A phenylalanine sits at the end of a strand in human serine/arginine-rich splicing factor 11 (SRSF11), just ahead of a loop rich in proline. This protein is the target, and the binder is a nanobody.

Target sequence: EVIQVTNVSPSASSEQMRTLFGFLGKIDELRLFPPDDSPLPVSSRVCFVKFHDPDSAVVAQHLTNTVFVDRALIVVPYAEG

Starting nanobody: QVQLVETGGGLVQPGGSLRLSCTASGFTFSSYAMYWVRQAPGKGLEWLSGISGSGGSTTYADSVKGRFTISRDNAKNTLYLQMNSLQPDDTAVYFCAKEGEWTGGSYTFDYWGQGTQVTVSS

Here is the predicted structure of the unmutated complex.
């Protein structure tokens, strides 16, 4: 199960995101857009997290409105179509 | 309401080229960074390239650097991706995306287009 995490601070790193969501379960894959080494100036980032256990993805959605770095995260299920 | 529409996909032979377009409406196009991402069959999203709102700064994933060129025409509210030296593993649905401004009850799919299919095959 994959979640989409939006309103991520442009200062947040993939390591910080992995630490936060890793408390909720084993992460199979995490991708941050733009990537850590991107020089592109952006106002926010988007992070996709795939959990090993789908129950972790459901729990993670409760982090919506949790302030991380400098702003509240928005955590929603990733819909494939 | 934000709307992004991708066009320009199609079937192309290996080594060929395509130029994708993304027409934007519902927001001040020049104020936001724009991205290209793709999704190959059975794979996750792959971020490819980004461009600043003014067009002055660009970045590329290593997998496409030197082959793909992102650009924008802010007078036409249009984002472009020139794709050269295409290979079969570039086969995917290509999406344009607007950098996110998300507050409360909006979902990020409002900031992604419907996608355009690119197929690289002999």
């Amino acid at each position: 199960e994959v979640i989409q995490v939006t309103n991520v601070s442009p200062s947040a790193s993939s390591e910080q995101m992995r630490t936060l969501f890793g408390f909720l379960g084993k992460i199979d894959e995490l991708r941050l857009f733009p990537p850590d080494d991107s020089p592109l100036p952006v106002s926010s980032r988007v992070c996709f997290v795939k959990f090993h256990d789908p129950d972790s993805a459901v729990v993670a959605q409760h982090l919506t409105n949790t302030v991380f770095v400098d702003r509240a995260l928005i955590v929603v299920p990733y819909a494939e179509g | 309401q934000v709307q992004l529409v991708e066009t320009g996909g199609g079937l192309v032979q290996p080594g060929g080229s395509l130029r994708l377009s993304c027409t934007a409406s519902g927001f001040t196009f020049s104020s936001y960074a724009m991205y290209w991402v793709r999704q190959a069959p059975g794979k996750g999203l792959e971020w490819l390239s980004g461009i600043s709102g003014s067009g002055g700064s660009t970045t590329y994933a290593d997998s496409v650097k030197g082959r793909f060129t992102i650009s924008r025409d802010n007078a036409k509210n249009t984002l472009y991706l020139q794709m050269n030296s295409l290979q079969p593993d570039d086969t995917a649905v290509y999406f344009c995306a607007k950098e996110g401004e998300w507050t409360g009850g909006s979902y990020t799919f409002d900031y992604w287009g419907q996608g355009t299919q690119v197929t690289v095959s002999s």

Every structure and outcome here reflects how a computational model sees the interface, and none is a laboratory measurement. Residues are numbered sequentially along each chain, not by an antibody scheme. Each variant is built on and compared with the best design so far, called the parent sequence. The first parent is the starting nanobody, which cannot be placed on the target with confidence.

## Variant 1: an amide in CDR3

What happens when Glu99Asn removes a negative charge from the binder's CDR3? With the parent unplaced, Glu99 has no contacts to go by.

The variant fares just as poorly in silico, and the parent sequence stays. Asn99 has no reliable contacts either, so losing this charge is evidently not enough to settle the complex.

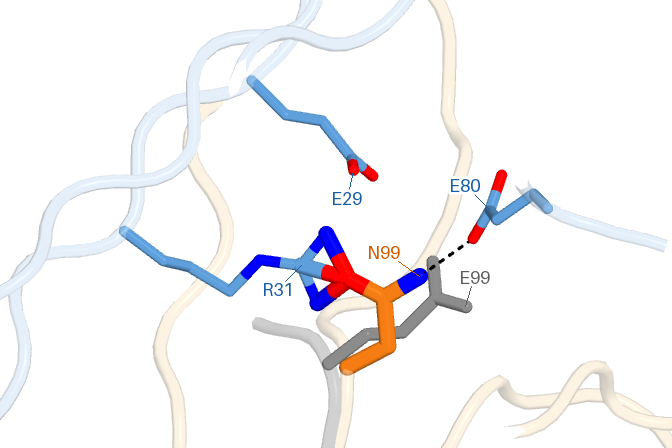
Glu99Asn near target Glu29, Arg31 and Glu80, with the old binder laid onto the new pose, the old side chain gray, the new one orange and target residues blue. Each close-up shows one of several predicted models, with close polar atoms joined by dashes; some don't hold up in repeat predictions, and the text doesn't count them.

## Variant 2: CDR3 and the framework

Does a broader change matter, with Asp62Arg in the framework and Glu101Thr, Trp102Tyr, Gly105Ser and Ser106Thr in CDR3? None of the old residues has a known partner.

Predicted affinity stays as poor as before. Even with two acids gone and a smaller aromatic ring, the binder finds no dependable position, and the set is dropped.

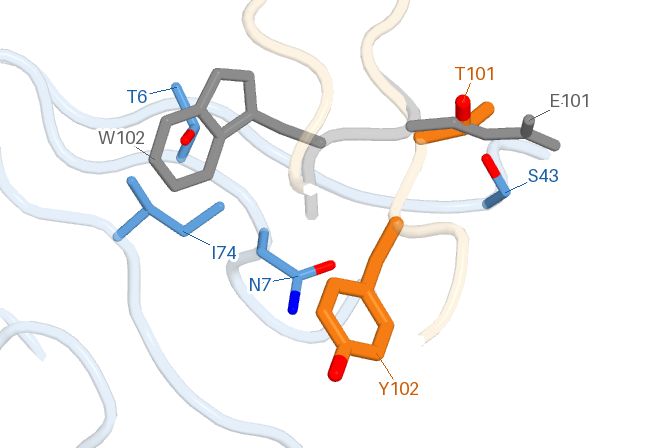
Trp102Tyr and Glu101Thr, with target Thr6, Asn7, Ser43 and Ile74.

## Variant 3: a ring and a charge

What if Trp102Tyr is paired with Thr108Glu, which adds an acid to CDR3? Again, the old residues have no contacts that can be trusted.

This pair does no better in silico. Where the new side chains would sit remains uncertain, and the starting nanobody is still the parent.

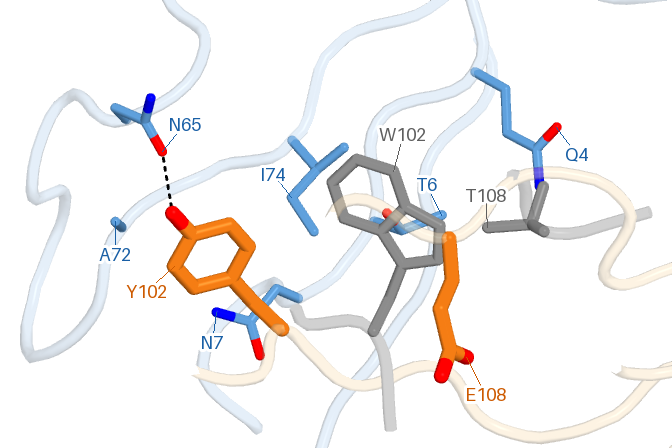
Trp102Tyr and Thr108Glu, with target residues including Gln4, Thr6, Asn7 and Ile74.

## Variant 4: the base of CDR3

Can Ala97Val, which puts a branched side chain at the base of CDR3, make a difference? Ala97 has no established contact.

The prediction is as weak as the parent's. Valine alone leaves the binder unplaced, and it is not kept.

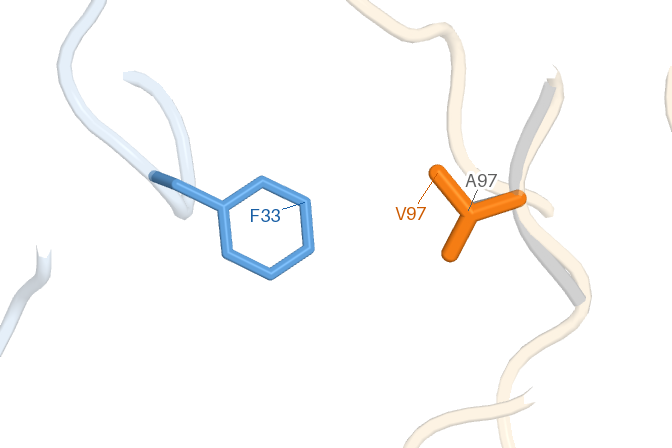
Ala97Val and target Phe33, with the old binder laid onto the new pose.

## Variant 5: CDR2, CDR3 and the framework

How does Ser57Ile in CDR2 fare alongside Asp62Arg, Glu101Thr, Trp102Tyr and Thr108Glu? The residues being replaced have no defined partners.

The variant outperforms the parent in silico, and all five substitutions are carried forward. The binder now has a definite position, with Ile57 against target Leu40 and Pro41, and Tyr102 against target Asn7. Thr101 grazes target Ser43 and Ser44, while Arg62 and Glu108 make no lasting contact.

Isoleucine plausibly suits the nonpolar leucine and proline of the target loop. It is the only substitution not tried before, but the combination is also new, so it cannot take the credit alone.

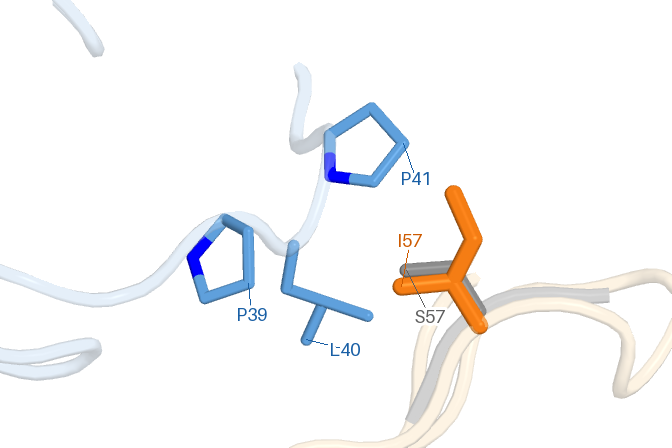
Ser57Ile, with target Pro39, Leu40 and Pro41.

## Variant 6: size in CDR1

The binder's Ala33, in CDR1, rests against target Leu40. What does Ala33Trp do by offering that leucine a much larger nonpolar surface?

Predicted affinity falls sharply, and the parent sequence stands. The binder can no longer be placed reliably. A likely reason is that a methyl group already reaches the target here, leaving too little room for an indole ring.

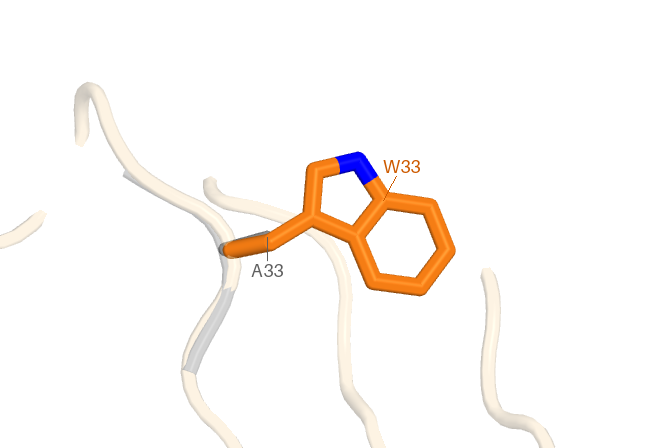
Ala33Trp, with the old binder laid onto the new pose.

## Variant 7: two serines and a valine

In CDR2, Ile57 lies against target Leu40 and Pro41, and Thr59 against target Pro39, while Ala97 in CDR3 has no steady partner. What follows from Ile57Ser, Thr59Ser and Ala97Val together?

Predicted affinity rises by a large margin, making this the parent sequence. Ser59 keeps the contact with target Pro39 and forms a hydrogen bond to target Ser38. Ser57 only brushes the loop, and Val97 has no consistent target contact.

Elsewhere, the backbone of binder Tyr102 gains a hydrogen bond to target Ser43, the same residue meets target Arg71, and binder Asp110 hydrogen-bonds to target Gln4. The binder loses the packing of Ala33 on target Leu40 and of Glu99 on target Val42, along with a backbone hydrogen bond from Leu45 to target Arg31. Such scattered changes suggest that the interface resettles, though no single substitution can be named as the cause.

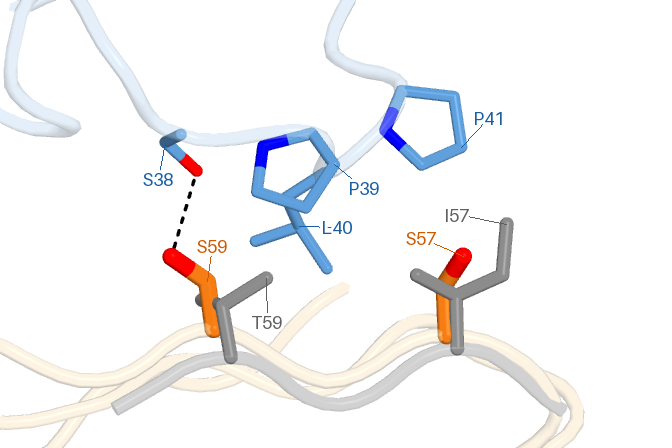
Thr59Ser and Ile57Ser, with target Ser38, Pro39, Leu40 and Pro41.

## Variant 8: one aromatic for another

Binder Tyr35, in CDR1, contacts target Pro34 and Leu40. Does the larger ring of Tyr35Trp change anything?

The variant roughly matches the parent in silico and is not adopted. Trp35 keeps target Pro34 and trades Leu40 for Phe33 and Val46, and the binder's Leu45 regains its backbone bond to target Arg31. One set of nonpolar contacts seems to be worth about as much as the other.

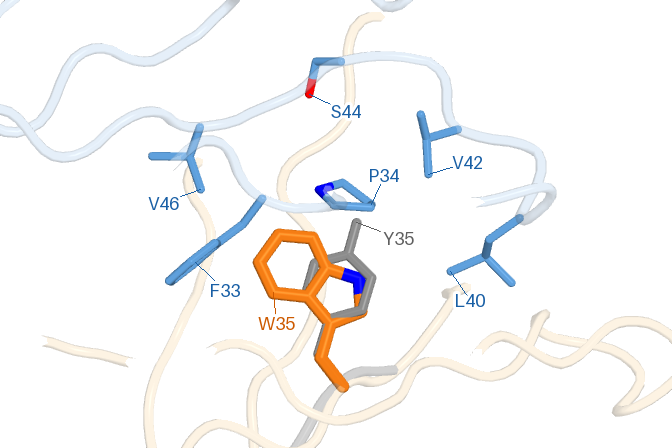
Tyr35Trp, with target residues including Phe33, Pro34, Leu40 and Val46.

## Variant 9: all three CDRs

What if Tyr35Trp comes with Ser57Thr, Gly105Ser and Phe109Ile? In the parent, Tyr35 meets target Pro34 and Leu40, and Ser57 skims target Pro39 to Pro41. In CDR3, Gly105 has no stable contact and Phe109 leans on target Ile74.

This combination slightly outperforms the parent in silico, and all four substitutions are kept. Trp35 again reaches target Phe33, Pro34 and Val46, and the bond from binder Leu45 to target Arg31 returns. Thr57 sits against target Pro39, Leu40 and Pro41, while Ser105 and Ile109 have no steady partner.

Since Tyr35Trp alone is about neutral, threonine's extra methyl group is a plausible source of the small gain, but this variant does not isolate it.

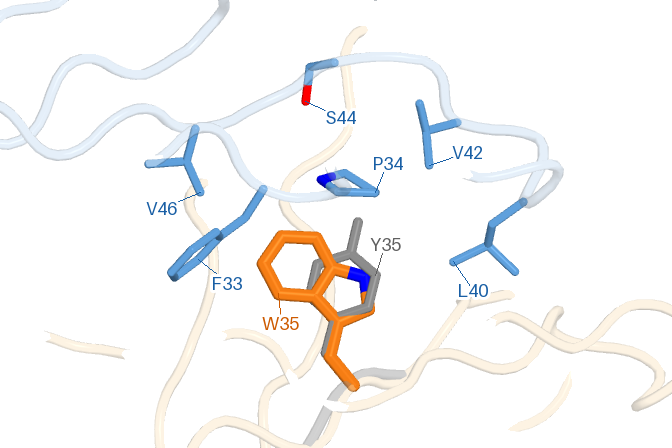
Tyr35Trp in this combination, with target residues including Phe33, Pro34, Leu40 and Val46.

## Variant 10: proline and phenylalanine

Binder Trp35 covers target Phe33, Pro34 and Val46, whereas Glu99 only just reaches target Val42. How does the design respond to Trp35Pro with Glu99Phe?

It underperforms badly in silico, and both substitutions are discarded. No reliable placement remains. Proline removes the aromatic surface and a backbone hydrogen-bond donor, which may disturb the nanobody's strand, while phenylalanine may crowd the interface. Either or both could be responsible.

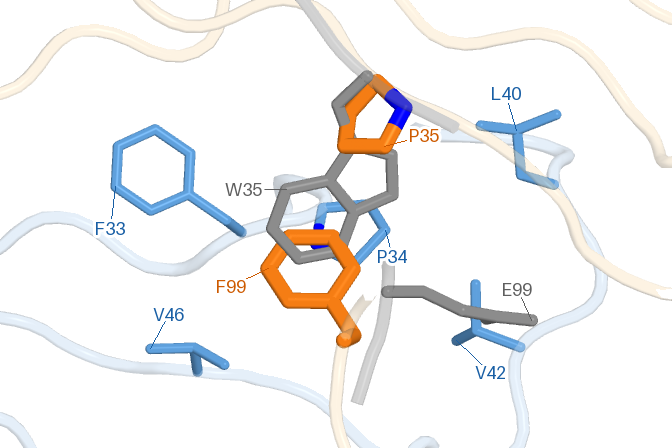
Trp35Pro and Glu99Phe, with target Phe33, Pro34, Leu40, Val42 and Val46.

## Variant 11: branched side chains

What comes of Ala33Thr, Thr57Ile and Ser106Thr? Binder Ala33 now touches target Leu40 only lightly, Thr57 lies along target Pro39 to Pro41, and Ser106 has no regular partner.

Predicted affinity holds about level, so the parent stays. Thr33 packs against target Leu40 and Val42 and hydrogen-bonds to the backbone of Pro41. Ile57 keeps threonine's partners, and Thr106 finds none.

Binder Trp47 and Ser59 also gain contact with target Leu40, and Ser52 with target Pro41, but Ser59 loses its hydrogen bond to target Ser38. That loss may offset the gains, a reminder that added contacts need not improve a design.

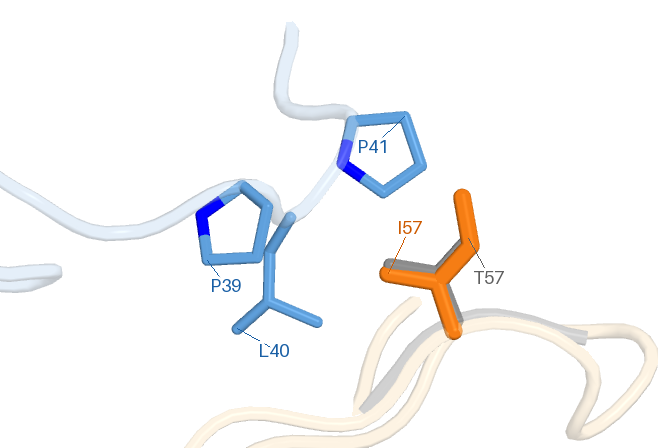
Thr57Ile, with target Pro39, Leu40 and Pro41.

## Variant 12: a methyl group in CDR3

Does Ser106Thr matter by itself, given that binder Ser106 makes no persistent contact with the target?

Little changes in silico, and serine is retained. Thr106 has no steady contact either, which probably explains why the extra methyl group goes unnoticed.

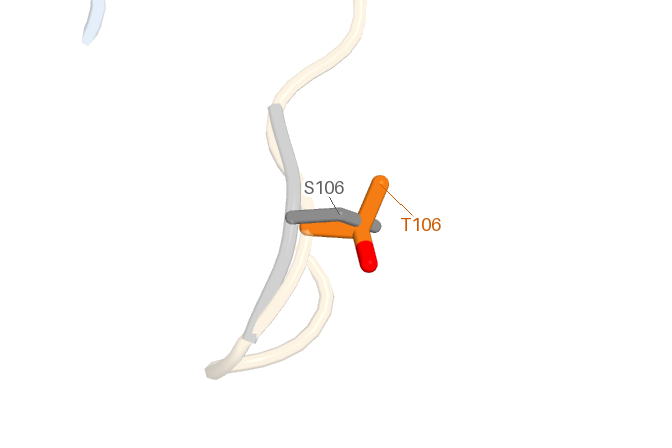
Ser106Thr, with no target residue close enough to be drawn.

## Variant 13: tyrosine, isoleucine and threonine

Binder Trp35 contacts target Phe33, Pro34 and Val46, Thr57 contacts target Pro39 to Pro41, and Ser106 has no partner. Where do Trp35Tyr, Thr57Ile and Ser106Thr lead?

The variant comes out about even with the parent in silico and does not replace it. Tyr35 returns to target Pro34 and Leu40, Ile57 holds the same stretch of loop, and Thr106 stays unengaged. Binder Tyr107 adds a hydrogen bond to the backbone of target Asn7. Position 35 appears to accept either aromatic ring, and position 57 either branched side chain.

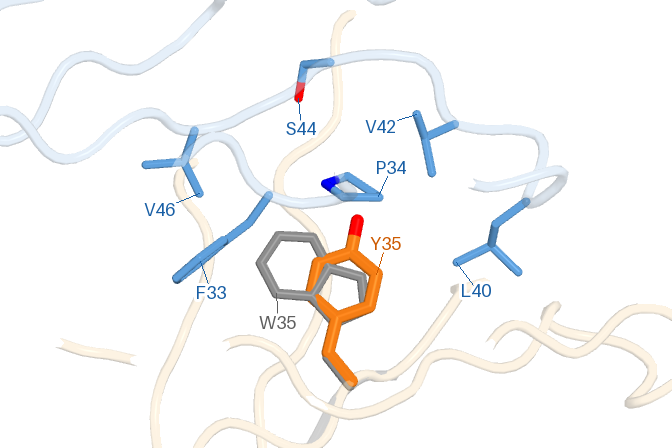
Trp35Tyr, with target residues including Phe33, Pro34, Leu40 and Val46.

## Variant 14: exchanging serine and threonine

What happens when Thr57Ser accompanies Ser106Thr? Binder Thr57 rests on target Pro39, Leu40 and Pro41, while Ser106 has no lasting contact.

Predicted affinity falls, and the parent sequence is kept. Ser57 merely grazes target Leu40 and Pro41, and Thr106 still has no partner, although binder Tyr107 again bonds to the backbone of target Asn7.

Because Ser106Thr alone is neutral, the lost packing at position 57 is the likely cause. By that reading, the large gain in variant 7 may come despite its Ser57.

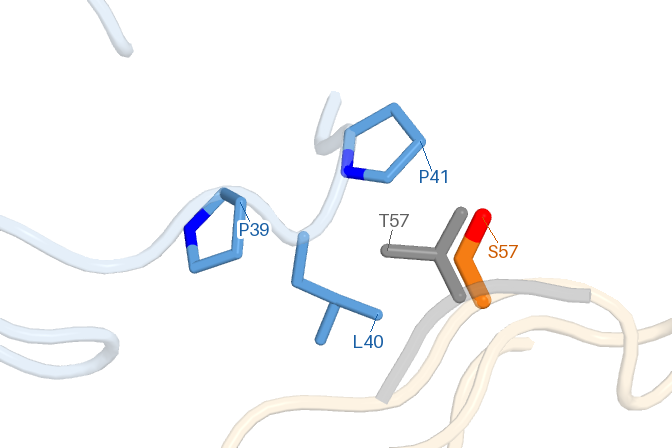
Thr57Ser, with target Pro39, Leu40 and Pro41.

## What the target asks of a binder

The best design overall is variant 9, which far outperforms the start in silico, with a moderately confident predicted interface. It carries Tyr35Trp, Ser57Thr, Thr59Ser, Asp62Arg, Ala97Val, Glu101Thr, Trp102Tyr, Gly105Ser, Thr108Glu and Phe109Ile.

Final nanobody: QVQLVETGGGLVQPGGSLRLSCTASGFTFSSYAMWWVRQAPGKGLEWLSGISGSGGTTSYARSVKGRFTISRDNAKNTLYLQMNSLQPDDTAVYFCVKEGTYTGSSYEIDYWGQGTQVTVSS

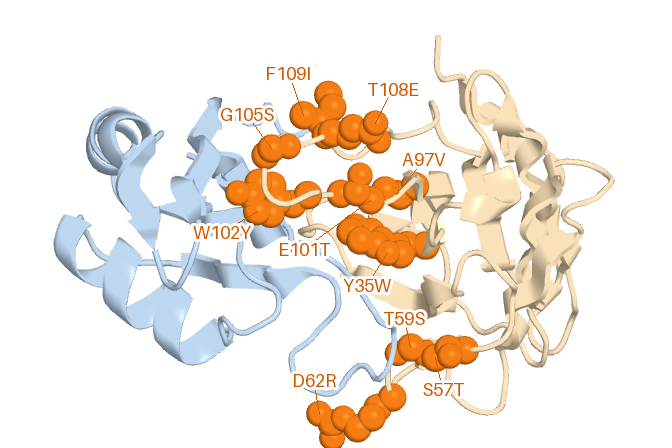
The whole final complex, with the target pale blue, the binder pale orange and the side chains that differ from the start as orange spheres.

The predictions favor a nonpolar cradle around target Phe33, formed by binder Trp35 and the framework residues Val37, Leu45 and Trp47. Leu45 also meets target Phe48 and Tyr78 and bonds through its backbone to target Arg31, while binder Trp112 adds to the cover on Phe48.

CDR3 supplies both rings and hydrogen bonds. Tyr102 lies against target Asn7 and Arg71, and Tyr107 against target Thr6, Asn7 and Ile74. The backbones of Gly100 and Tyr102 bond to target Ser44 and Ser43 respectively, and Asp110 bonds to target Gln4. These framework and CDR3 roles are read from the modelled structure and are not tested one by one.

Among the positions varied, the predictions favor tryptophan or tyrosine at 35, a branched threonine or isoleucine at 57 against the proline-rich loop, and, less certainly, a small hydroxyl side chain at 59 near target Ser38. Position 33 accepts alanine or threonine, and 106 accepts serine or threonine. They argue against tryptophan at 33, against trimming 57 to serine, and against pairing proline at 35 with phenylalanine at 99.